Editing a minibinder against a Treponema polymer-forming cytoskeletal protein

The surface this binder covers lies toward the C-terminal end of its target, a polymer-forming cytoskeletal protein from Treponema. It offers a strand edge open to backbone pairing, a polar loop and a run of hydrophobic side chains.

Target sequence: MKKSNKNKEKNVTVLGKETVFDGVMKFSETLQIDGKFNGAIDSQGALIISKTADCRVQYVKAASIVVEGAVAGSLSAVDKVDLKPQSSVRGDITAGRIRIADNVSFEGSVKMIRNSGFTEKNLFSISSGQLKEQLTRQ

Starting binder, 67 residues: SDTTPLDIELDDEPKTVQLVRQGDDYVYDFVYNGNDYRFIARPRGDYQDLFRYKNGERQVRARYERQ

Structure prediction before any mutation:
């Protein structure tokens, strides 16, 4: 009855605020970065770049990426990239869905994957599909 | 002038704004929680530059690339 296996908690690995990591990180579940990260991330799981984090990456590949802190480099997520308030991103984003909250600083290129041209809305922007539809007749 | 209604959502609330053509730009403004926002779409052929300003300060500059 150790079938508390159904009660397995999400495995979250945390690189703490005082951590400085330089290299290539691979993980399969959830990684939260609170400190400084330089290098690359190759994952099938979720990445959280918290408010205290400062990341410089050649690339990040993950299933989902939540950014609350600072990141420079290329972000690629199969599912979603979610830029939370107060975050700062400089670089390119490729994702199935992209959400950019209010009070985000973002500069870079955006490319959608598997999306049929309809961008999932965020709190303060229009759907890109609706924008294209409204503009195509002008 | 080239002005057309555009439906958007703010915090899950529908809102209609006026999308205004200004030269090569398509612009809409709105007020939300006491802050002035401006959104600009600038077509560039194979891509589109998108900008969002809050109270006159640029928050977002995104180059949206077509697939």
């Amino acid at each position: 009855m150790k079938k508390s296996n159904k009660n397995k908690e999400k495995n979250v690995t945390v690189l703490g605020k005082e951590t400085v990591f330089d290299g290539v990180m691979k993980f399969s579940e959830t990684l939260q970065i609170d400190g400084k990260f330089n290098g690359a991330i190759d994952s099938q799981g979720a990445l959280i770049i918290s408010k205290t984090a400062d990341c410089r990456v050649q690339y990040v590949k993950a299933a989902s990426i939540v950014v609350e802190g600072a990141v420079a480099g290329s972000l690629s997520a199969v599912d979603k990239v979610d830029l939370k308030p107060q975050s700062s991103v400089r670089g390119d984003i490729t994702a199935g869905r992209i959400r950019i909250a209010d009070n985000v600083s973002f500069e870079g290129s955006v490319k959608m994957i598997r999306n049929s041209g309809f961008t999932e809305k965020n709190l303060f922007s229009i759907s890109s599909g609706q924008l294209k539809e409204q503009l195509t007749r002008q | 002038s080239d002005t057309t209604p555009l439906d958007i959502e703010l915090d899950d609330e529908p809102k209609t704004v006026q999308l205004v053509r200004q030269g090569d730009d398509y612009v809409y403004d709105f007020v939300y929680n006491g802050n002035d926002y401006r959104f600009i779409a600038r077509p560039r052929g194979d891509y589109q530059d998108l900008f969002r300003y809050k109270n006159g300060e640029r928050q977002v500059r995104a180059r949206y690339e077509r697939q």

Every statement about binding here comes from a prediction of the interface, with structures and outcomes alike computed rather than measured.

At the start, the binder's sixth strand pairs with the target backbone at F106, G108 and V110. From the fifth strand, binder R52 and K54 reach the target loop around D102. Each variant is compared with the parent sequence, meaning the best design so far.

What happens if the starting design takes K54H in the fifth strand and A62V in the sixth?

Result: Predicted binding is much weaker. In the parent sequence, K54 forms a salt bridge with target D102 and a hydrogen bond with N103, while binder A62 rests against target F106. The variant cannot be placed reliably. Lost charge or crowding by valine could be responsible.

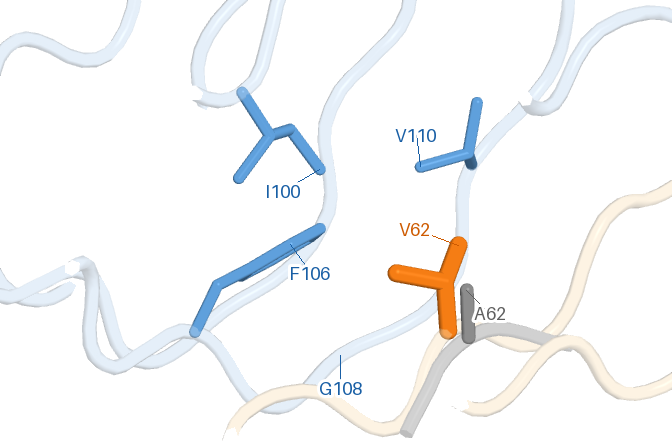
A62V near target I100, F106, G108 and V110, with the old side chain gray, the new one orange and target residues blue. In every panel, a dashed line is a polar contact in that particular model; only those that persist from model to model count as bonds in the text.

How about Q59W and Y64H, both in the sixth strand?

Result: This variant is predicted to bind far more weakly. Binder Q59 pairs with the backbone of target F106, and binder Y64 lies against target V110 and M112. With the edits, no dependable arrangement emerges to show which is at fault.

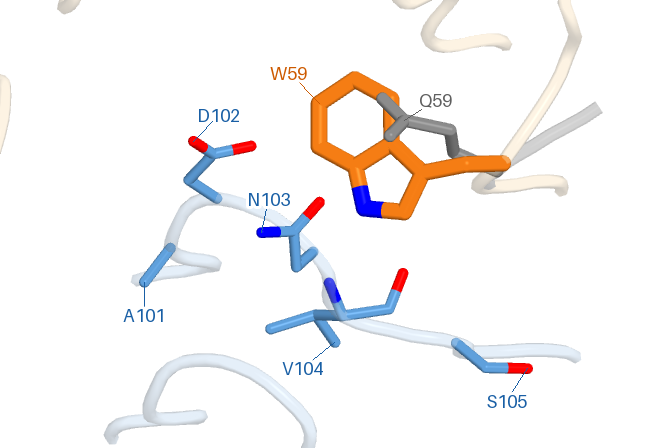
Q59W beside target residues A101 through S105.

What do V60M in the sixth strand and Q67A at the binder's end do?

Result: Predicted binding weakens, and the binder's placement becomes uncertain. Binder V60 sits against target I100 and F106, whereas Q67 has no lasting contact. That makes the flexible methionine the likelier cause, though neither edit is isolated.

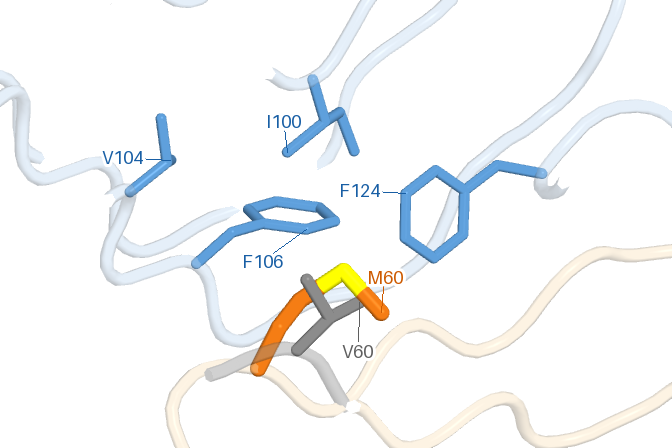
V60M with target I100, V104, F106 and F124.

Suppose the sixth strand takes V60I and Y64R. What follows?

Result: The variant is predicted to bind more tightly and becomes the parent sequence. Binder I60 keeps target I100 and F106 and adds L123, plausibly because isoleucine extends valine's branched shape. Position 64 trades packing against target V110 and M112 for a salt bridge with E120. The binder also shifts, losing contacts with target L131 and L135 while its own E9 and L10 engage target I126. Either edit could drive the gain.

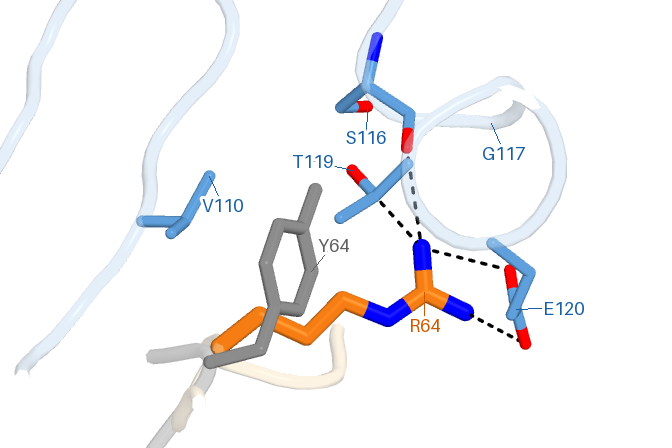
Y64R with target V110, S116, G117, T119 and E120, the old binder overlaid on the new pose.

What would you expect from L50A in the fifth strand and R58L in the sixth?

Result: Predicted binding is weaker. Alanine at position 50 still meets target L123 but no longer reaches F124, and leucine at 58 gives up a salt bridge with target E107. The binder moves, and its E9 loses backbone pairing with target I126. Both lost packing and lost charge may contribute.

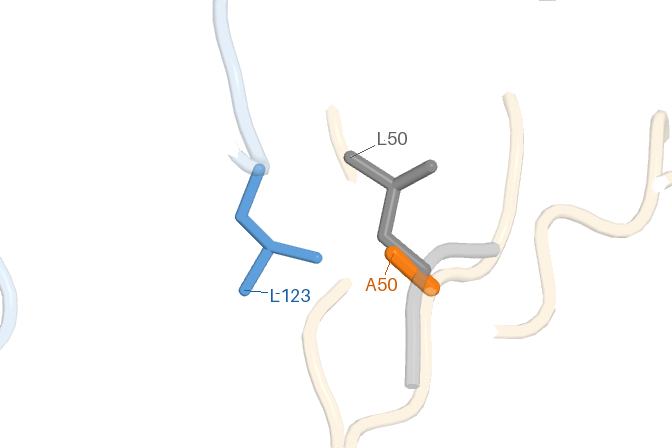
L50A near target L123, the old binder overlaid on the new pose.

And F51M alone, in the fifth strand?

Result: Predicted binding is essentially unchanged, so the parent sequence stays. Binder F51 only grazes target F124, and methionine makes no consistent contact. The ring apparently contributes little to the interface.

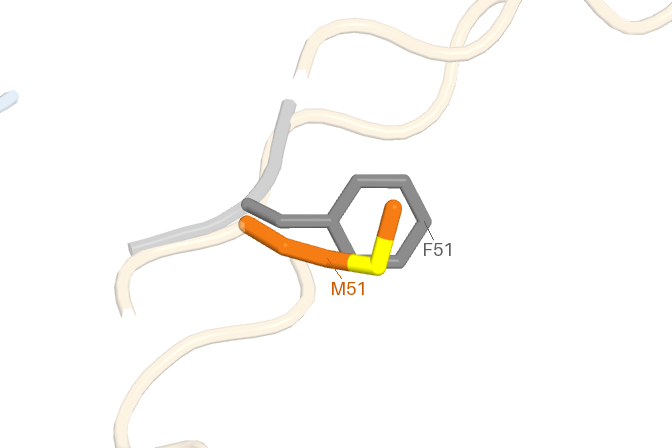
F51M, with no target residue near enough to draw.

What about its neighbor, with R52F?

Result: Binding is predicted to be much weaker. Binder R52 donates hydrogen bonds to the target backbone at A101 and S125 and leans on I126. Phenylalanine offers bulk but cannot make those bonds, which may explain why the variant finds no reliable position.

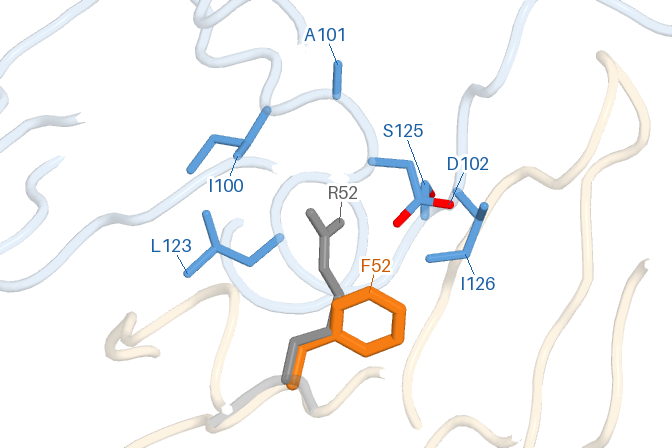
R52F overlaid on the earlier pose, near target A101, D102, S125 and I126.

How does R52L fare alongside I40V in the fourth strand?

Result: The pair is predicted to bind far more weakly, with no trustworthy placement. Binder I40 only brushes target F124, while leucine at 52 removes the group that bonds to the target backbone. The latter seems the larger loss, though an effect of I40V on the fold remains possible.

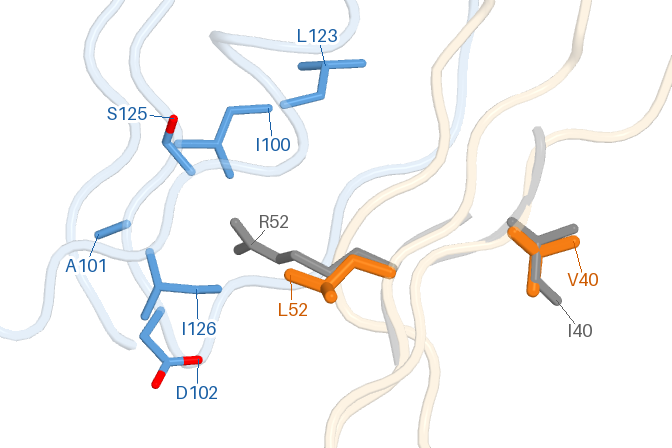
R52L and I40V overlaid on the earlier pose, near target A101, D102, S125 and I126.

What if the fifth strand takes L50T and R52T?

Result: Predicted binding is much weaker. The binder shifts, and neither threonine holds a contact. Gone are position 50's packing against target L123 and F124 and position 52's bonds to target A101 and S125. Threonine is probably too short for either job.

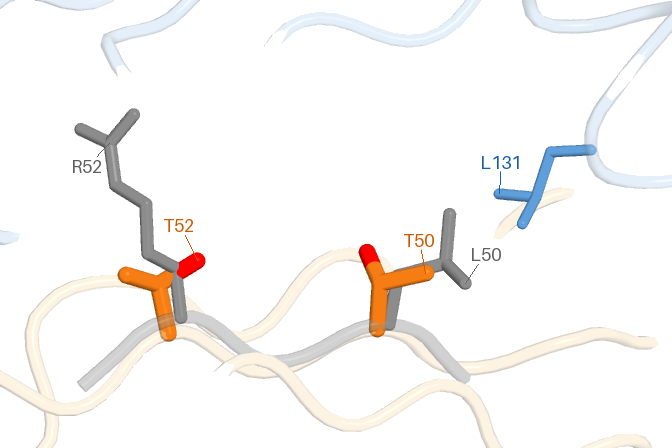
R52T and L50T with target L131, the old binder overlaid on the new pose.

What does Y32H do in the third strand?

Result: Predicted binding is stronger, and the edit is carried forward. Histidine lies against target I126, as tyrosine does. Elsewhere, binder E9 exchanges a salt bridge with target K121 for a hydrogen bond to S125, and binder A62 meets target V110. The smaller ring may let the interface settle, but its own contacts do not explain the gain.

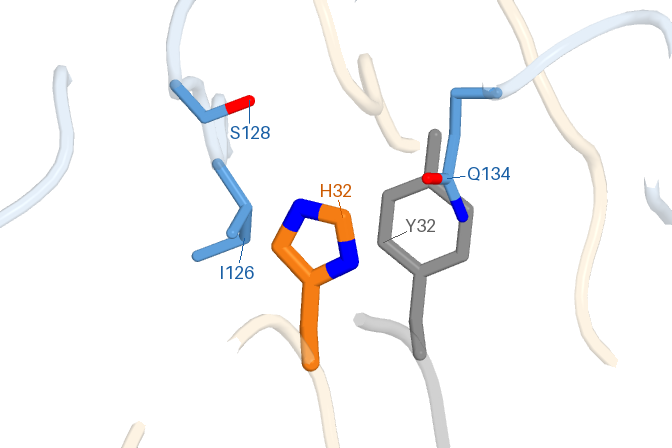
Y32H with target I126, S128 and Q134.

How does the binder respond to the loop edit D11V?

Result: It is predicted to bind about as well, and the edit is not kept. Backbone pairing with target I126 survives, while a hydrogen bond to the backbone of target S128 gives way to packing there. The pairing, which either residue can supply, may matter most.

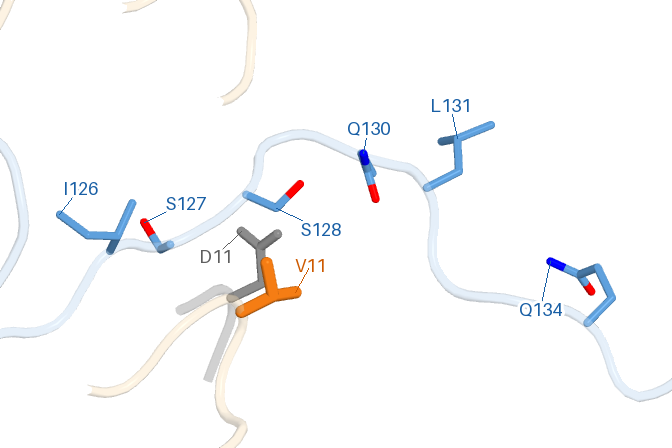
D11V near target I126, S127, S128 and L131.

What comes of E13D in the second strand with R64H in the sixth?

Result: The variant is predicted to bind more weakly. Position 13 has no regular target contact either way. In this parent sequence R64 only skims target V110, and histidine packs there more fully. However, the binder shifts and its H32 leaves target I126, which may outweigh that local gain.

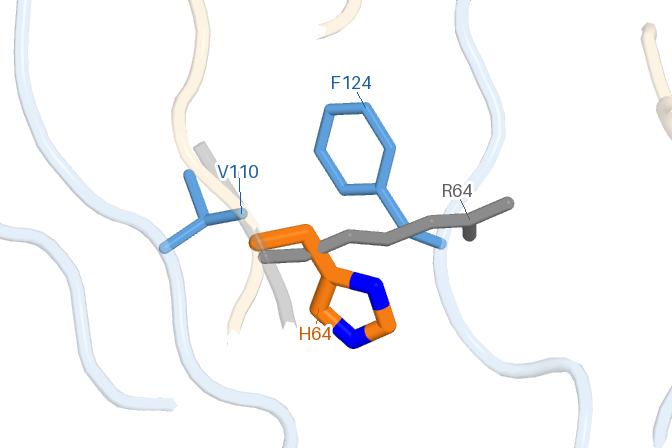
R64H with target V110 and F124, the old binder overlaid on the new pose.

Consider E9N in the first strand and F39L in the fourth. What changes?

Result: Predicted binding holds about level, and the parent sequence stands. Binder N9 keeps the backbone pairing with target F124 and I126, losing the salt bridge to R99 but adding a hydrogen bond to N122. Binder L39 keeps target F124. Positions 39 and 32 let go of target I126 as binder F30 picks it up, so the exchanges may cancel.

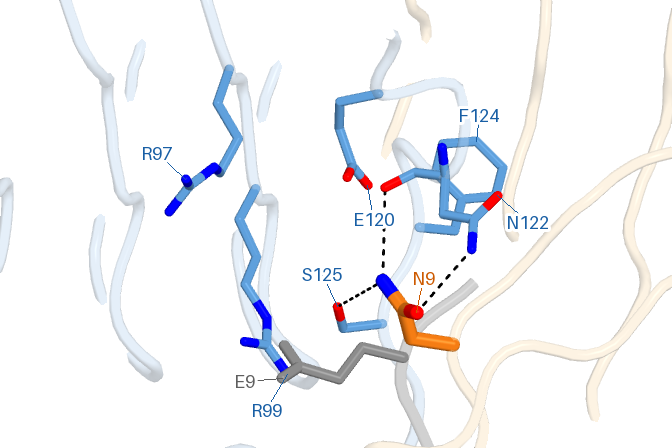
E9N near target R99, N122, F124 and S125.

What about Q59G and R64L in the sixth strand?

Result: Predicted binding is far weaker. Glycine still pairs with target F106, and leucine makes only glancing contact with target V110 and L123. Binder R52 swaps its bond to target A101 for a salt bridge with D102. These contacts do not explain so large a drop, although glycine's flexibility could destabilize the strand.

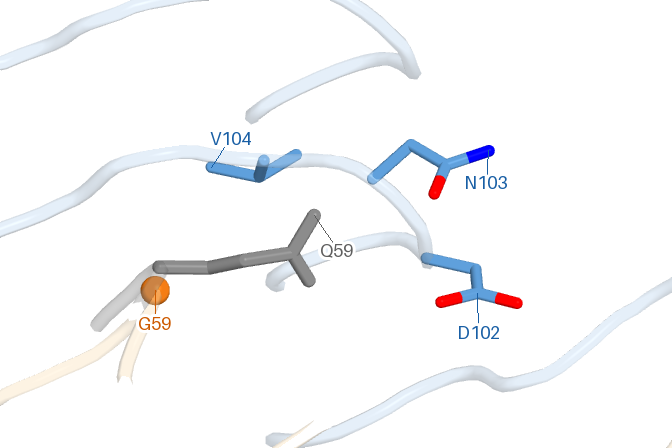
Q59G beside target D102, N103 and V104.

What happens with N33D in a loop and R52K in the fifth strand?

Result: This variant is predicted to bind more tightly, and both edits enter the parent sequence. Lysine replaces arginine's contacts with target A101, S125 and I126 with a salt bridge to D102. Position 33 goes from hydrogen bonding with target S128 to resting against it. Unlike phenylalanine, leucine and threonine, lysine preserves a long, positive side chain, which plausibly suits this acidic spot, but the credit cannot be divided between the edits.

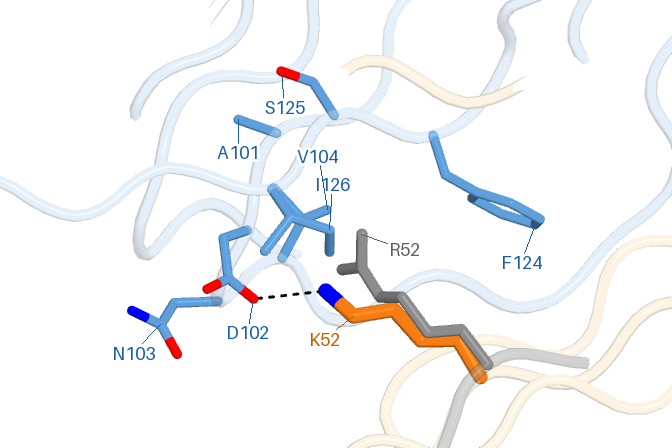
R52K near target A101, D102, S125 and I126.

What does Q59W do by itself in this parent sequence?

Result: Predicted binding is much weaker. Binder Q59 here hydrogen bonds to target N103. Tryptophan loses that bond, spreads over target N103, V104 and S105, and keeps the backbone pairing with F106. The binder sits differently, suggesting that accommodating the ring costs more than its packing returns.

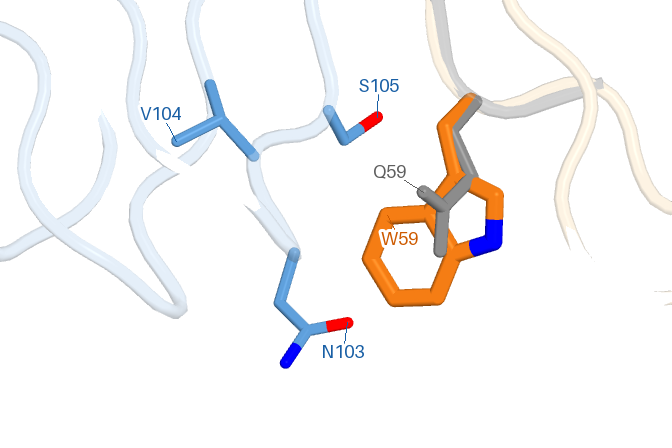
Q59W with target N103, V104 and S105, the old binder overlaid on the new pose.

How does Q59L fare with L10W in the first strand?

Result: The combination is predicted to bind more weakly. Binder L10 sits against target I126, which the larger tryptophan hardly contacts. Leucine at 59 retains backbone pairing but cannot hydrogen bond to target N103 through its side chain. Either loss could matter.

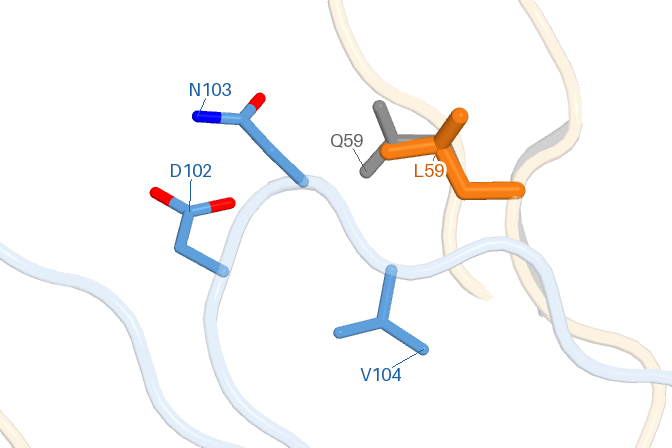
Q59L beside target D102, N103 and V104.

And Q59L with R63L, farther along the sixth strand?

Result: Weaker binding is predicted. Leucine at 63 preserves arginine's pairing with target G108 and V110 and its contact with S109. The bond from position 59 to target N103 disappears, and the binder shifts. This points toward Q59L, though that edit is never tested alone.

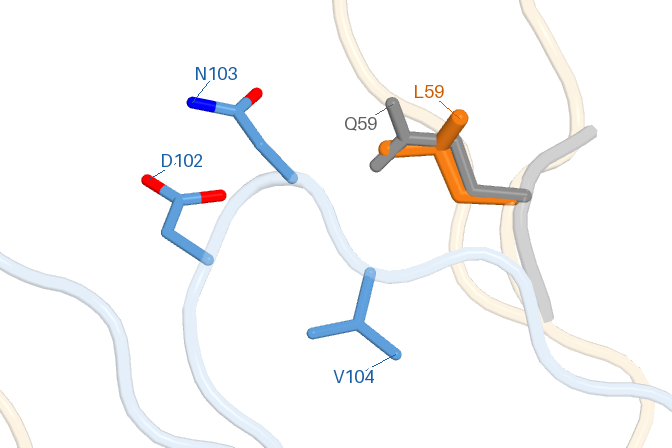
Q59L with target residues D102 through V104.

What follows from D7H in the first strand and D33H in a loop?

Result: Predicted binding is about the same, and neither edit is kept. Position 7 moves its contact from target K121 to N122, while position 33 stays against target S128. Neither contact appears to require a negative charge.

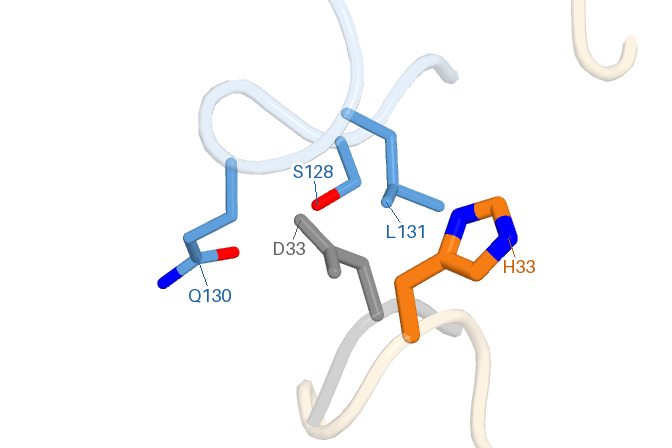
D33H with target S128, Q130 and L131.

The best design overall carries Y32H, N33D, R52K, V60I and Y64R, and is predicted to bind much more tightly than the starting design.

Final sequence: SDTTPLDIELDDEPKTVQLVRQGDDYVYDFVHDGNDYRFIARPRGDYQDLFKYKNGERQIRARRERQ

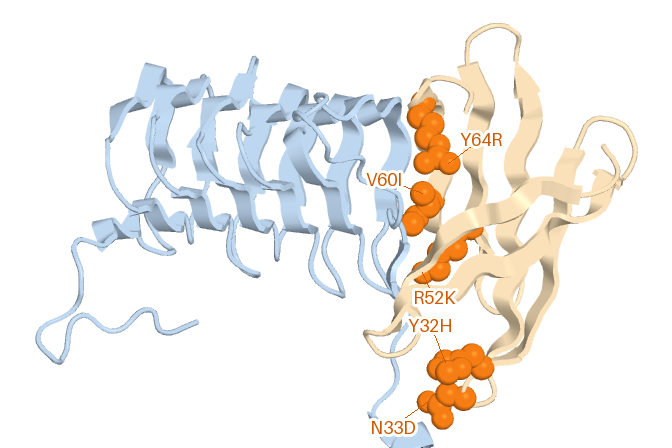
The final complex, with the target pale blue, the binder pale orange and side chains that differ from the start as orange spheres.

So what does this target want from a binder? The predictions favor backbone pairing along both of its contacted edges: binder Q59, R61 and R63 with target F106, G108 and V110, and binder E9 and D11 with target F124 and I126. Hydrophobic side chains accompany that pairing, with a branched I60 against target I100, F106 and F124, and binder L10, F39 and L50 covering the target's F124 and I126 patch. At binder position 32, histidine is preferred to tyrosine.

At the target's D102 and N103 loop, the predictions favor long, positive side chains at binder positions 52 and 54, and glutamine at 59. They argue against phenylalanine at 52 and tryptophan at 59, each tested alone. With less certainty, because those edits come in pairs, they also discourage other uncharged residues at 52, glycine or leucine at 59, and shorter side chains at 50. Binder positions 7, 9, 11, 33, 39 and 51 tolerate the replacements tried, with little change in predicted binding.